Mutating a nanobody against the toxin RelE

A proline, its rigid ring flanked by a tyrosine and an alanine, sits in a surface loop of RelE, an addiction module toxin from Pseudomonadota. This loop, a nearby lysine-bearing strand and a second loop form the site for a 118-residue nanobody. All structures and binding outcomes here are computed, with nothing measured in an assay.

Target: MARVEWTKHALKQLKSIPGNYRKAISEKISMLQRYPALVANLDIKKMAGGEGEFRMRVGDYRVIYRIENGEPVVITIQRIARRTSTTY

Starting nanobody: EVQLVESGGGLVQPGGSLRLSCTASGMIYDILRMGWYRQAPGNQRELAATISNKGRPYYADSVKGRFTISRDKNTVYLQMNSLKPEDTAVYYCHLLLTDEDNHVREYWGQGTQVTVSS

Computed backbone of the complex, before any changes:
């Protein structure tokens, strides 16, 4: 079971997000604690060029996180960004 | 298109040993992690051991010191020593990978029975 940690930047971003989206994002992030098992068909991609960096999509938001293998495994939420005006 | 083939289960006496293996084949782009979960009758499936793509292992407290996980390319092994009746379970191979579009996917083996008879 993984321990979730937050950067100060990511926490500030989360608190600025409207409440309904914040709740959905927080619920999906809590599911990451079951790593390495995937729960509820989480929408996760591995980011190119990064060491263990991943992007989880939750609605219009992207949660960027790192995984540090150890005892325990640590998942650090790096930032939460809304998709820009593009469809990608 | 990804397939897991497990082997090595069986019936052993307490104190005995078994070695499980699981080979992943098919369209494998990038393996992130392989491991073994187990499920005893009436219980939820639980993690027994897992190993990262860089070879760093993790063990549940209940098996630490008795089980050893290792990986060679697309094959993961679980060496189970000093087996106890409470180790009796179906053992499932677990694979975490990225596909060709970098989506993270998981796959499970069919399960192999390990029975430790008192």
């Amino acid at each position: 079971m993984a321990r979730v940690e937050w950067t100060k930047h990511a926490l500030k971003q989360l608190k600025s997000i409207p409440g309904n989206y914040r709740k959905a994002i927080s619920e999906k992030i809590s599911m990451l604690q079951r790593y390495p098992a995937l729960v509820a068909n989480l929408d996760i991609k591995k980011m190119a060029g990064g060491e263990g960096e991943f992007r989880m999509r939750v609605g219009d938001y992207r949660v960027i996180y790192r995984i540090e293998n150890g005892e325990p495994v640590v998942i650090t939420i790096q930032r939460i960004a809304r998709r820009t005006s593009t469809t990608y | 298109e990804v397939q897991l083939v497990e082997s090595g289960g069986g019936l052993v006496q307490p104190g005995g040993s078994l070695r499980l293996s699981c080979t992943a084949s098919g369209m494998i782009y990038d393996i992130l992690r392989m491991g073994w979960y187990r499920q005893a009758p009436g219980n939820q499936r639980e993690l027994a051991a897992t190993i990262s793509n860089k070879g760093r292992p993790y063990y549940a407290d209940s098996v630490k010191g008795r089980f050893t996980i290792s990986r060679d390319k697309n094959t993961v092994y679980l060496q189970m020593n000093s087996l106890k009746p409470e180790d009796t379970a179906v053992y499932y191979c677990h694979l975490l990978l990225t596909d060709e579009d970098n989506h993270v996917r998981e796959y499970w083996g069919q399960g192999t029975q390990v029975t430790v008879s008192s």

Numbering is sequential along each chain, not by an antibody scheme. Mutations are always in the nanobody. Each mutant is built on and compared with the reference, the best design so far, initially the starting sequence.

We begin with H94W/V104M in CDR3. His94 rests on RelE's Pro36, while Val104 pairs backbones with the target's Ile44 and packs against its Leu38, Ile44, Lys45 and Phe54. The interface after these mutations is plausibly far less stable, and no reliable pose emerges. Both side chains grow, so crowding is a reasonable guess, though neither can be singled out.

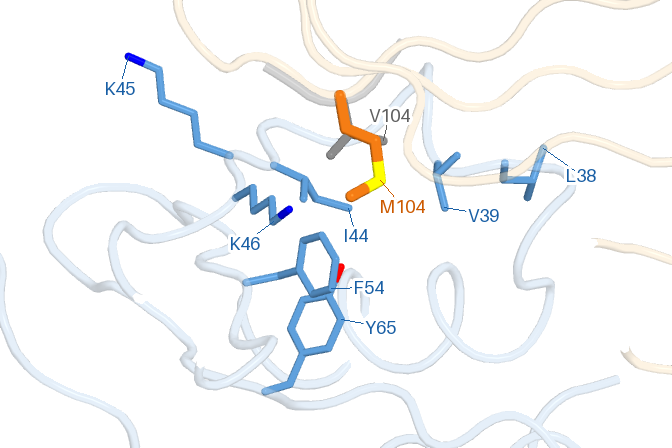
V104M near RelE's Leu38, Ile44 and Phe54, with the old side chain gray, the new one orange and target residues blue, as in all close-ups. Dashes in these pictures mark polar contacts in a single prediction; the text goes by what most predictions agree on, which may be fewer bonds.

R33N changes a CDR1 arginine that hydrogen bonds to RelE's Tyr35 and Asn69 and lies against Tyr35 and Pro36. The predicted interaction benefits, and this mutant becomes the reference. Asn33 keeps only the Pro36 contact, which the nanobody's Leu96 now shares. A compact, neutral side chain may fit beside the proline well enough to outweigh the lost hydrogen bonds.

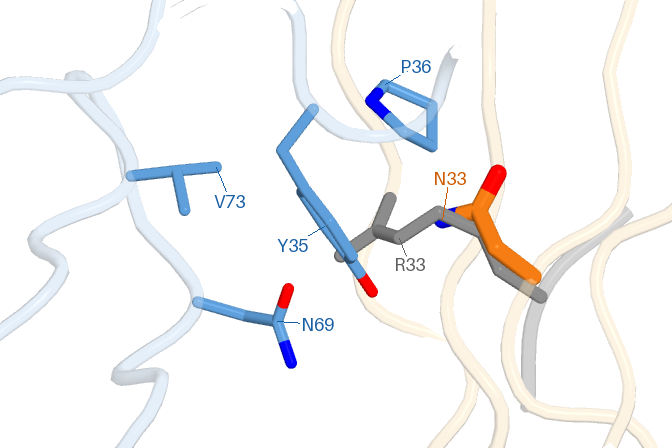
R33N beside the target's Tyr35, Pro36 and Asn69.

N33Y/N102P replaces that asparagine on RelE's Pro36, along with Asn102, whose backbone bonds to the backbone of RelE's Lys46. With both in place, predicted binding falls steeply. Yet Tyr33 reaches the target's Tyr35, Pro36 and Asn69, and Pro102 keeps the backbone bond and packs on Lys46. These contacts do not explain the loss; aromatic bulk or proline's restricted backbone might.

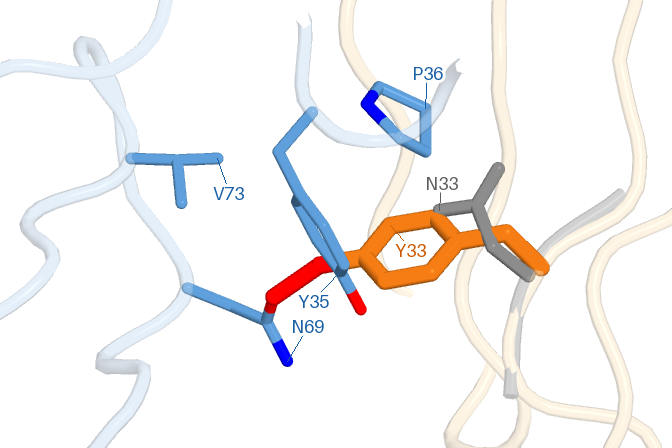
N33Y with the target's Tyr35, Pro36 and Asn69.

T50I/V104M alters Thr50 in CDR2, another neighbor of RelE's Pro36, and Val104, on its Ile44, Lys45 and Phe54. The pair is expected to weaken the complex. Ile50 still touches Pro36, Met104 trades Lys45 for Leu38, and the nanobody's Asn33 gains a hydrogen bond to the target's Tyr35. Valine's branched shape favors strand conformations, which may matter here, but the two mutations cannot be separated.

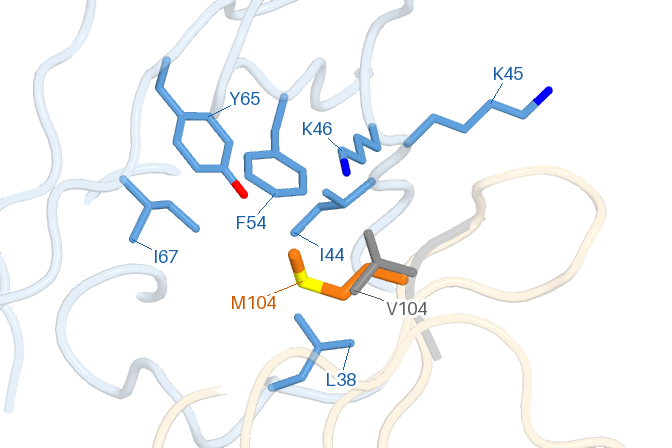
V104M among the target's Leu38, Ile44, Lys45 and Phe54.

In R105Y/E106Y, Arg105 only grazes RelE's Leu38, whereas Glu106 packs against it and hydrogen bonds to its backbone. Modelled binding gets much worse, leaving no trustworthy pose. A carboxylate is a good acceptor for a backbone amide, and a bulky tyrosine may be unable to take over that job.

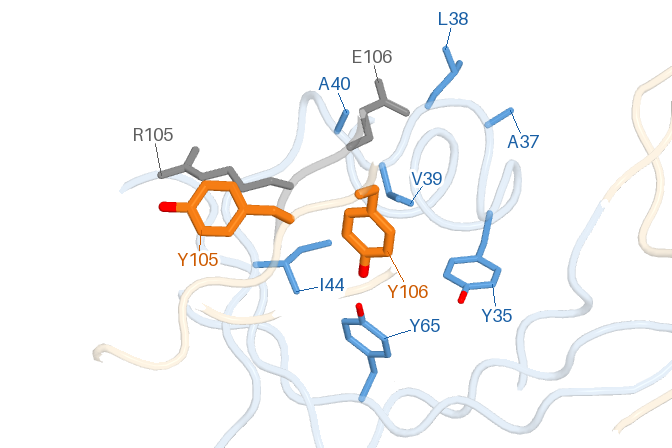
R105Y/E106Y near the target's Ala37, Leu38 and Val39.

H103R/R105K changes His103, which lies against RelE's Lys45, and the peripheral Arg105. Should the nanobody carry both, its affinity is predicted to hold about steady, so the reference stays. Arg103 packs on Lys45 but brings like charges together, effects that may offset each other. Lys105 remains marginal.

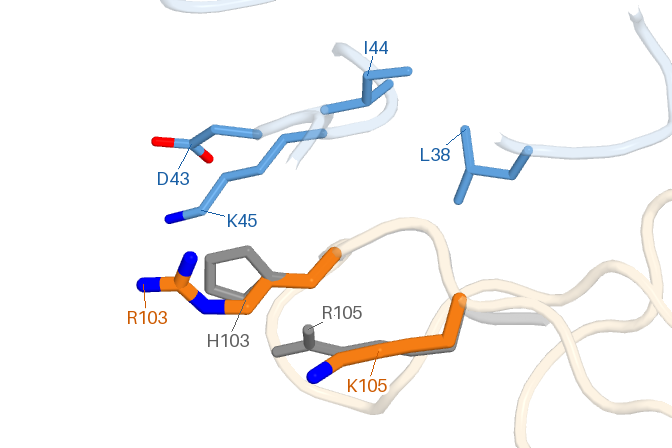
H103R/R105K alongside the target's Leu38, Asp43 and Lys45.

Y59V/L96I/E106D involves Tyr59, which brushes RelE's Glu71, Leu96, on its Tyr35 and Pro36, and Glu106, bonded to its Leu38. The resulting interface is plausibly much less stable. Val59 and Ile96 keep similar contacts, but Asp106 loses the hydrogen bond, and the nanobody's Asn33 leaves Pro36. Aspartate has the same charge as glutamate and is one carbon shorter, so reach may be part of the problem.

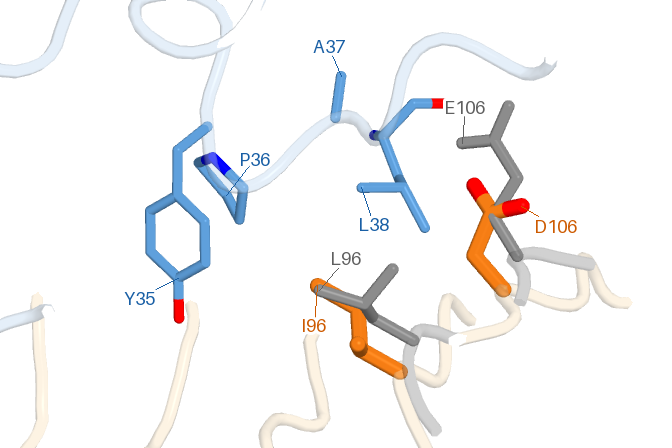
L96I/E106D against the target's Tyr35, Pro36 and Leu38.

D30E/L97F lengthens CDR1's Asp30, which forms a salt bridge with RelE's Lys46, and replaces Leu97, which has no lasting target contact. The computed interaction benefits, and both mutations enter the reference. Glu30 keeps the bridge and now also packs against the lysine, probably thanks to its extra methylene. Phe97 stays off the target, though it could help by shaping CDR3.

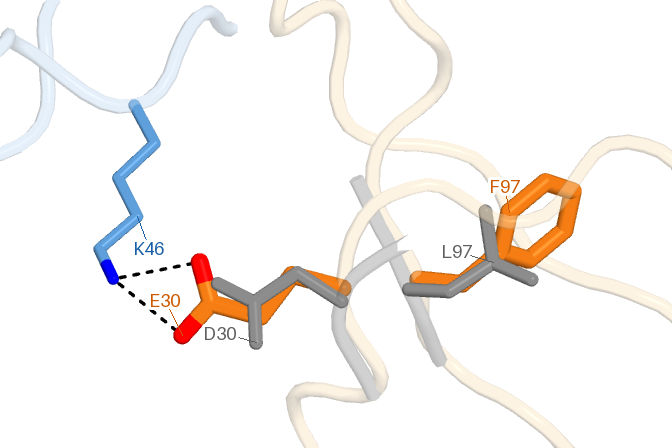
D30E/L97F with the target's Lys46.

Y58D/N102S changes Tyr58, which touches RelE's Met1 and Glu71, and Asn102, paired with its Lys46. With these in place, predicted binding stays roughly level, and neither is kept. Ser102 preserves the backbone bond. Asp58 makes no steady contact, and the nanobody's Lys64 loses its salt bridge to Glu71, suggesting that this edge of the site contributes little.

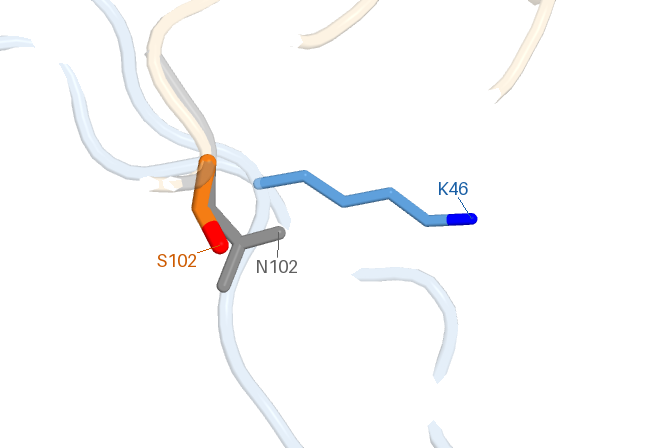
N102S next to the target's Lys46.

Y58L/E100R/H103Q takes in the same Tyr58, the non-contacting Glu100, and His103 on RelE's Lys45. The trio is expected to strengthen the complex, and it becomes the reference. Gln103 hydrogen bonds to the target's Asp43 and the backbone of its Ile44, while Leu58 makes only glancing contacts and Arg100 none that last. The nanobody's Arg56 also gains a bond to the backbone of RelE's Asn69, and Leu96 meets RelE's Leu38. Glutamine's amide, both donor and acceptor, offers an appealing explanation, but it is not tested alone.

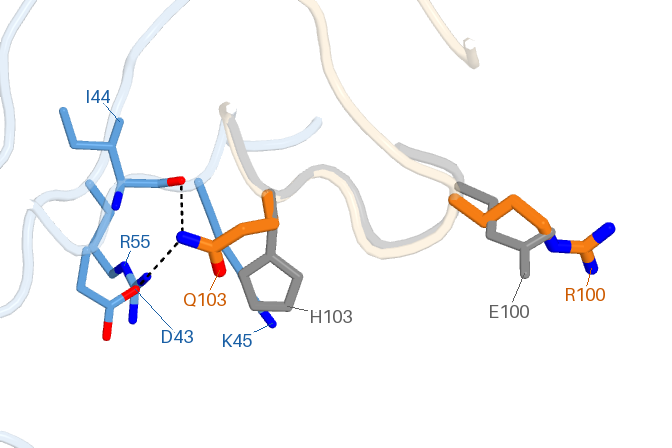
H103Q/E100R near the target's Asp43, Ile44 and Lys45.

N33K/H94L/N102E replaces Asn33 and His94, both on RelE's Pro36, and Asn102 at its Lys46. Predicted binding gets far worse, with no dependable pose to inspect. Changing two of the proline's neighbors together, one to a long, charged residue, may disrupt the fit around it.

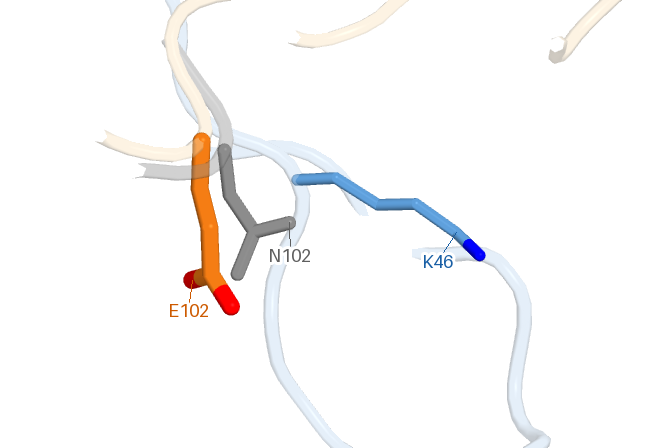
N102E beside the target's Lys46.

L32Q/T98D/E106M alters Leu32, which lies on RelE's Phe54, Thr98, which skims its Lys46, and Glu106 at its Leu38. Should the nanobody carry these, its computed affinity drops sharply, and the complex cannot be placed reliably. Putting a polar group against the phenyl ring or removing the carboxylate from the Leu38 backbone could each be costly.

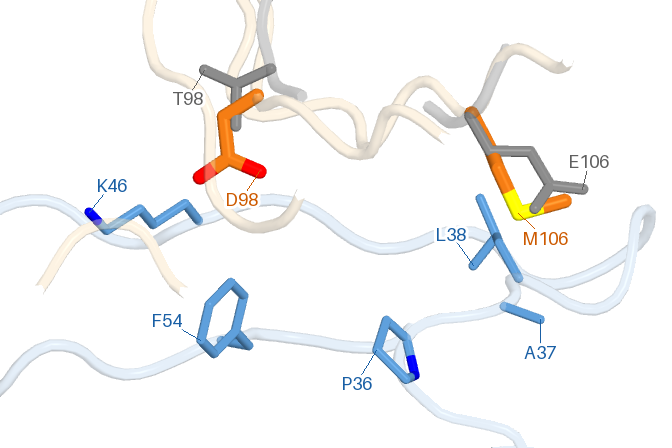
E106M/T98D, laid onto the reference pose, near the target's Leu38, Lys46 and Phe54.

In S52P/Y59V/D101S, CDR2's Ser52 rests on RelE's Asn69, while Tyr59 and Asp101 just graze its Glu71 and Lys45, respectively. The interface is plausibly about as stable as before, and the reference stands. The new residues keep those contacts. The nanobody's Lys54 takes over from Arg56 in bonding to Asn69, and Leu58 settles on Glu71, so CDR2 seems adaptable. Y59V now looks an unlikely main cause of the earlier loss with L96I/E106D.

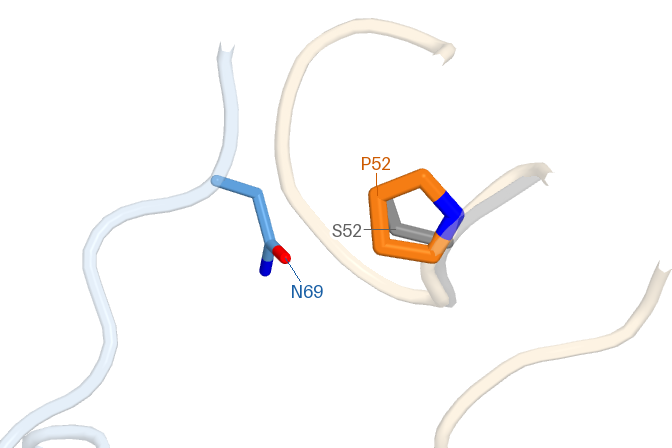
S52P against the target's Asn69.

N102W changes only the asparagine that pairs backbones with RelE's Lys46. The predicted interaction suffers badly, and no credible pose remains. Here the mutation is isolated: even a position that binds through its backbone has side-chain limits. Serine appears tolerated, so the large indole may crowd the interface or distort the loop.

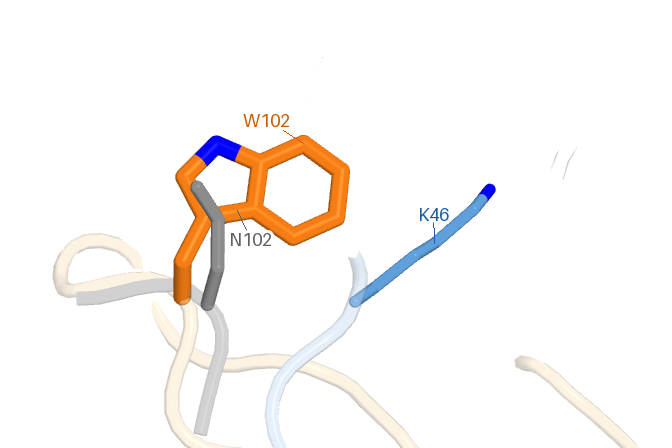
N102W, laid onto the reference pose, by the target's Lys46.

S52L/Y59F/Q103L changes Ser52 on RelE's Asn69, Tyr59 near its Glu71, and Gln103, bonded to its Asp43 and Ile44. With these in place, modelled binding falls. Leu52 still meets Asn69 and Phe59 loses touch, while Leu103 cannot make glutamine's hydrogen bonds, a likely part of the cost. The nanobody's Leu32 and Thr50 also lose their packing and Arg56 its hydrogen bond, although Asn33 gains one to the target's Tyr35.

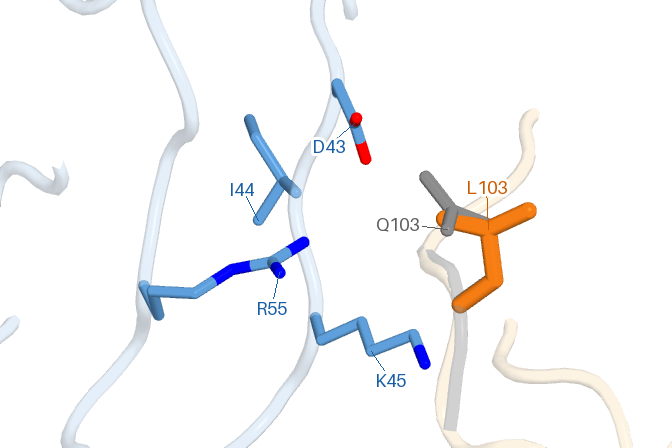
Q103L facing the target's Asp43, Ile44 and Lys45.

N33F/N102G/V104P replaces Asn33 on RelE's Pro36 and the two residues that pair backbones with its strand, Asn102 and Val104. This set is expected to weaken the complex greatly, and it yields no convincing pose. Proline has no amide hydrogen to donate and glycine loosens a backbone, so the pairing may fail. Bulk at position 33 is another suspect.

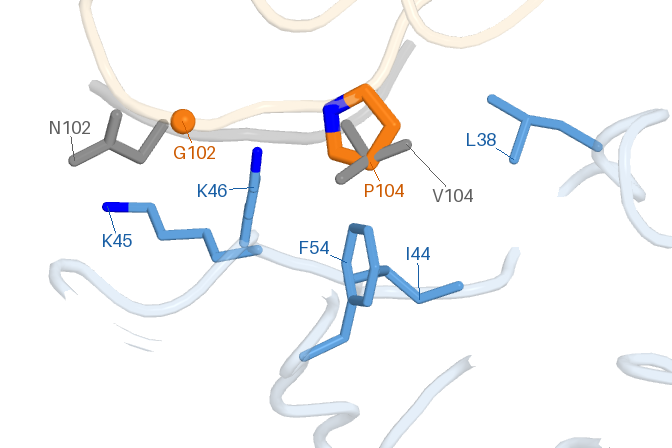
V104P/N102G along the target's Ile44, Lys45 and Lys46.

N102E/E106S again changes Asn102 at RelE's Lys46 and Glu106 at its Leu38. Predicted binding gets worse. Glu102 keeps the backbone bond but forms no salt bridge with the lysine, and Ser106 hardly reaches Leu38. New packing by the nanobody's Leu58 on the target's Glu71, and by Trp108 on its Ala37, apparently does not compensate. The lost bond at 106 is a likely contributor, since every mutant replacing that glutamate fares worse, though none changes it alone.

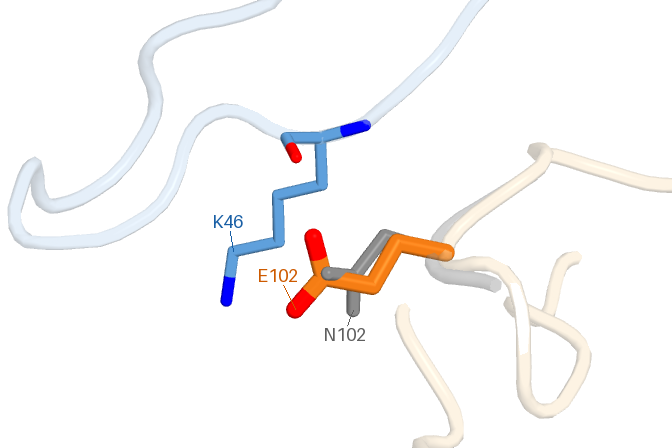
N102E with the target's Lys46.

The best design overall is therefore the reference carrying D30E/R33N/Y58L/L97F/E100R/H103Q. It is predicted to bind far better than the starting nanobody, with a confidently modelled interface.

Final nanobody: EVQLVESGGGLVQPGGSLRLSCTASGMIYEILNMGWYRQAPGNQRELAATISNKGRPLYADSVKGRFTISRDKNTVYLQMNSLKPEDTAVYYCHLLFTDRDNQVREYWGQGTQVTVSS

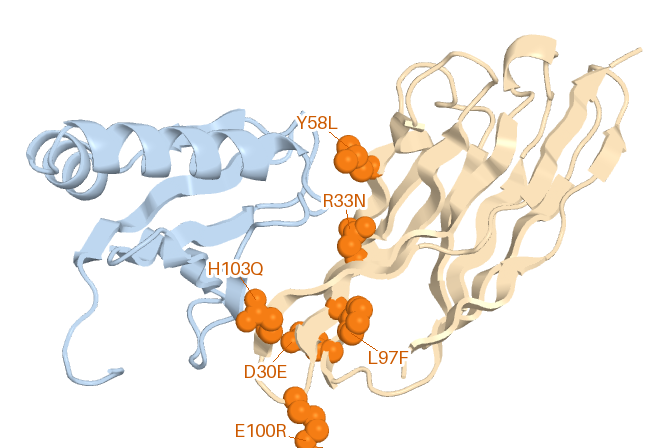
The whole final complex, with RelE pale blue, the nanobody pale orange and the side chains that differ from the start as orange spheres.

For this site on RelE, the predictions favor a CDR3 that pairs with the target's strand, through Asn102 to Lys46 and Val104 to Ile44. A small polar residue suits nanobody position 102, a neutral amide at 103 reaches the target's Asp43 and Ile44, and a compact hydrophobe at 104 joins Leu32 on the target's Phe54. Glutamates are favored on either side, at 30 for RelE's Lys46 and at 106 for the backbone of its Leu38.

Around the target's Pro36, the predictions favor asparagine over arginine at nanobody position 33, together with Thr50 and His94. Leu96 covers RelE's Tyr35 and Leu38, and the framework's Tyr37 packs on Ala37 and bonds to its backbone. Nanobody positions 52, 58 and 59, facing the target's Asn69 and Glu71, appear more forgiving.

The clearest thing to avoid is tryptophan at 102. On evidence from combined mutations, the predictions also disfavor long or aromatic residues at 33, replacing His94 or Val104, a hydrophobe at 103, and any of the tested substitutes for Glu106.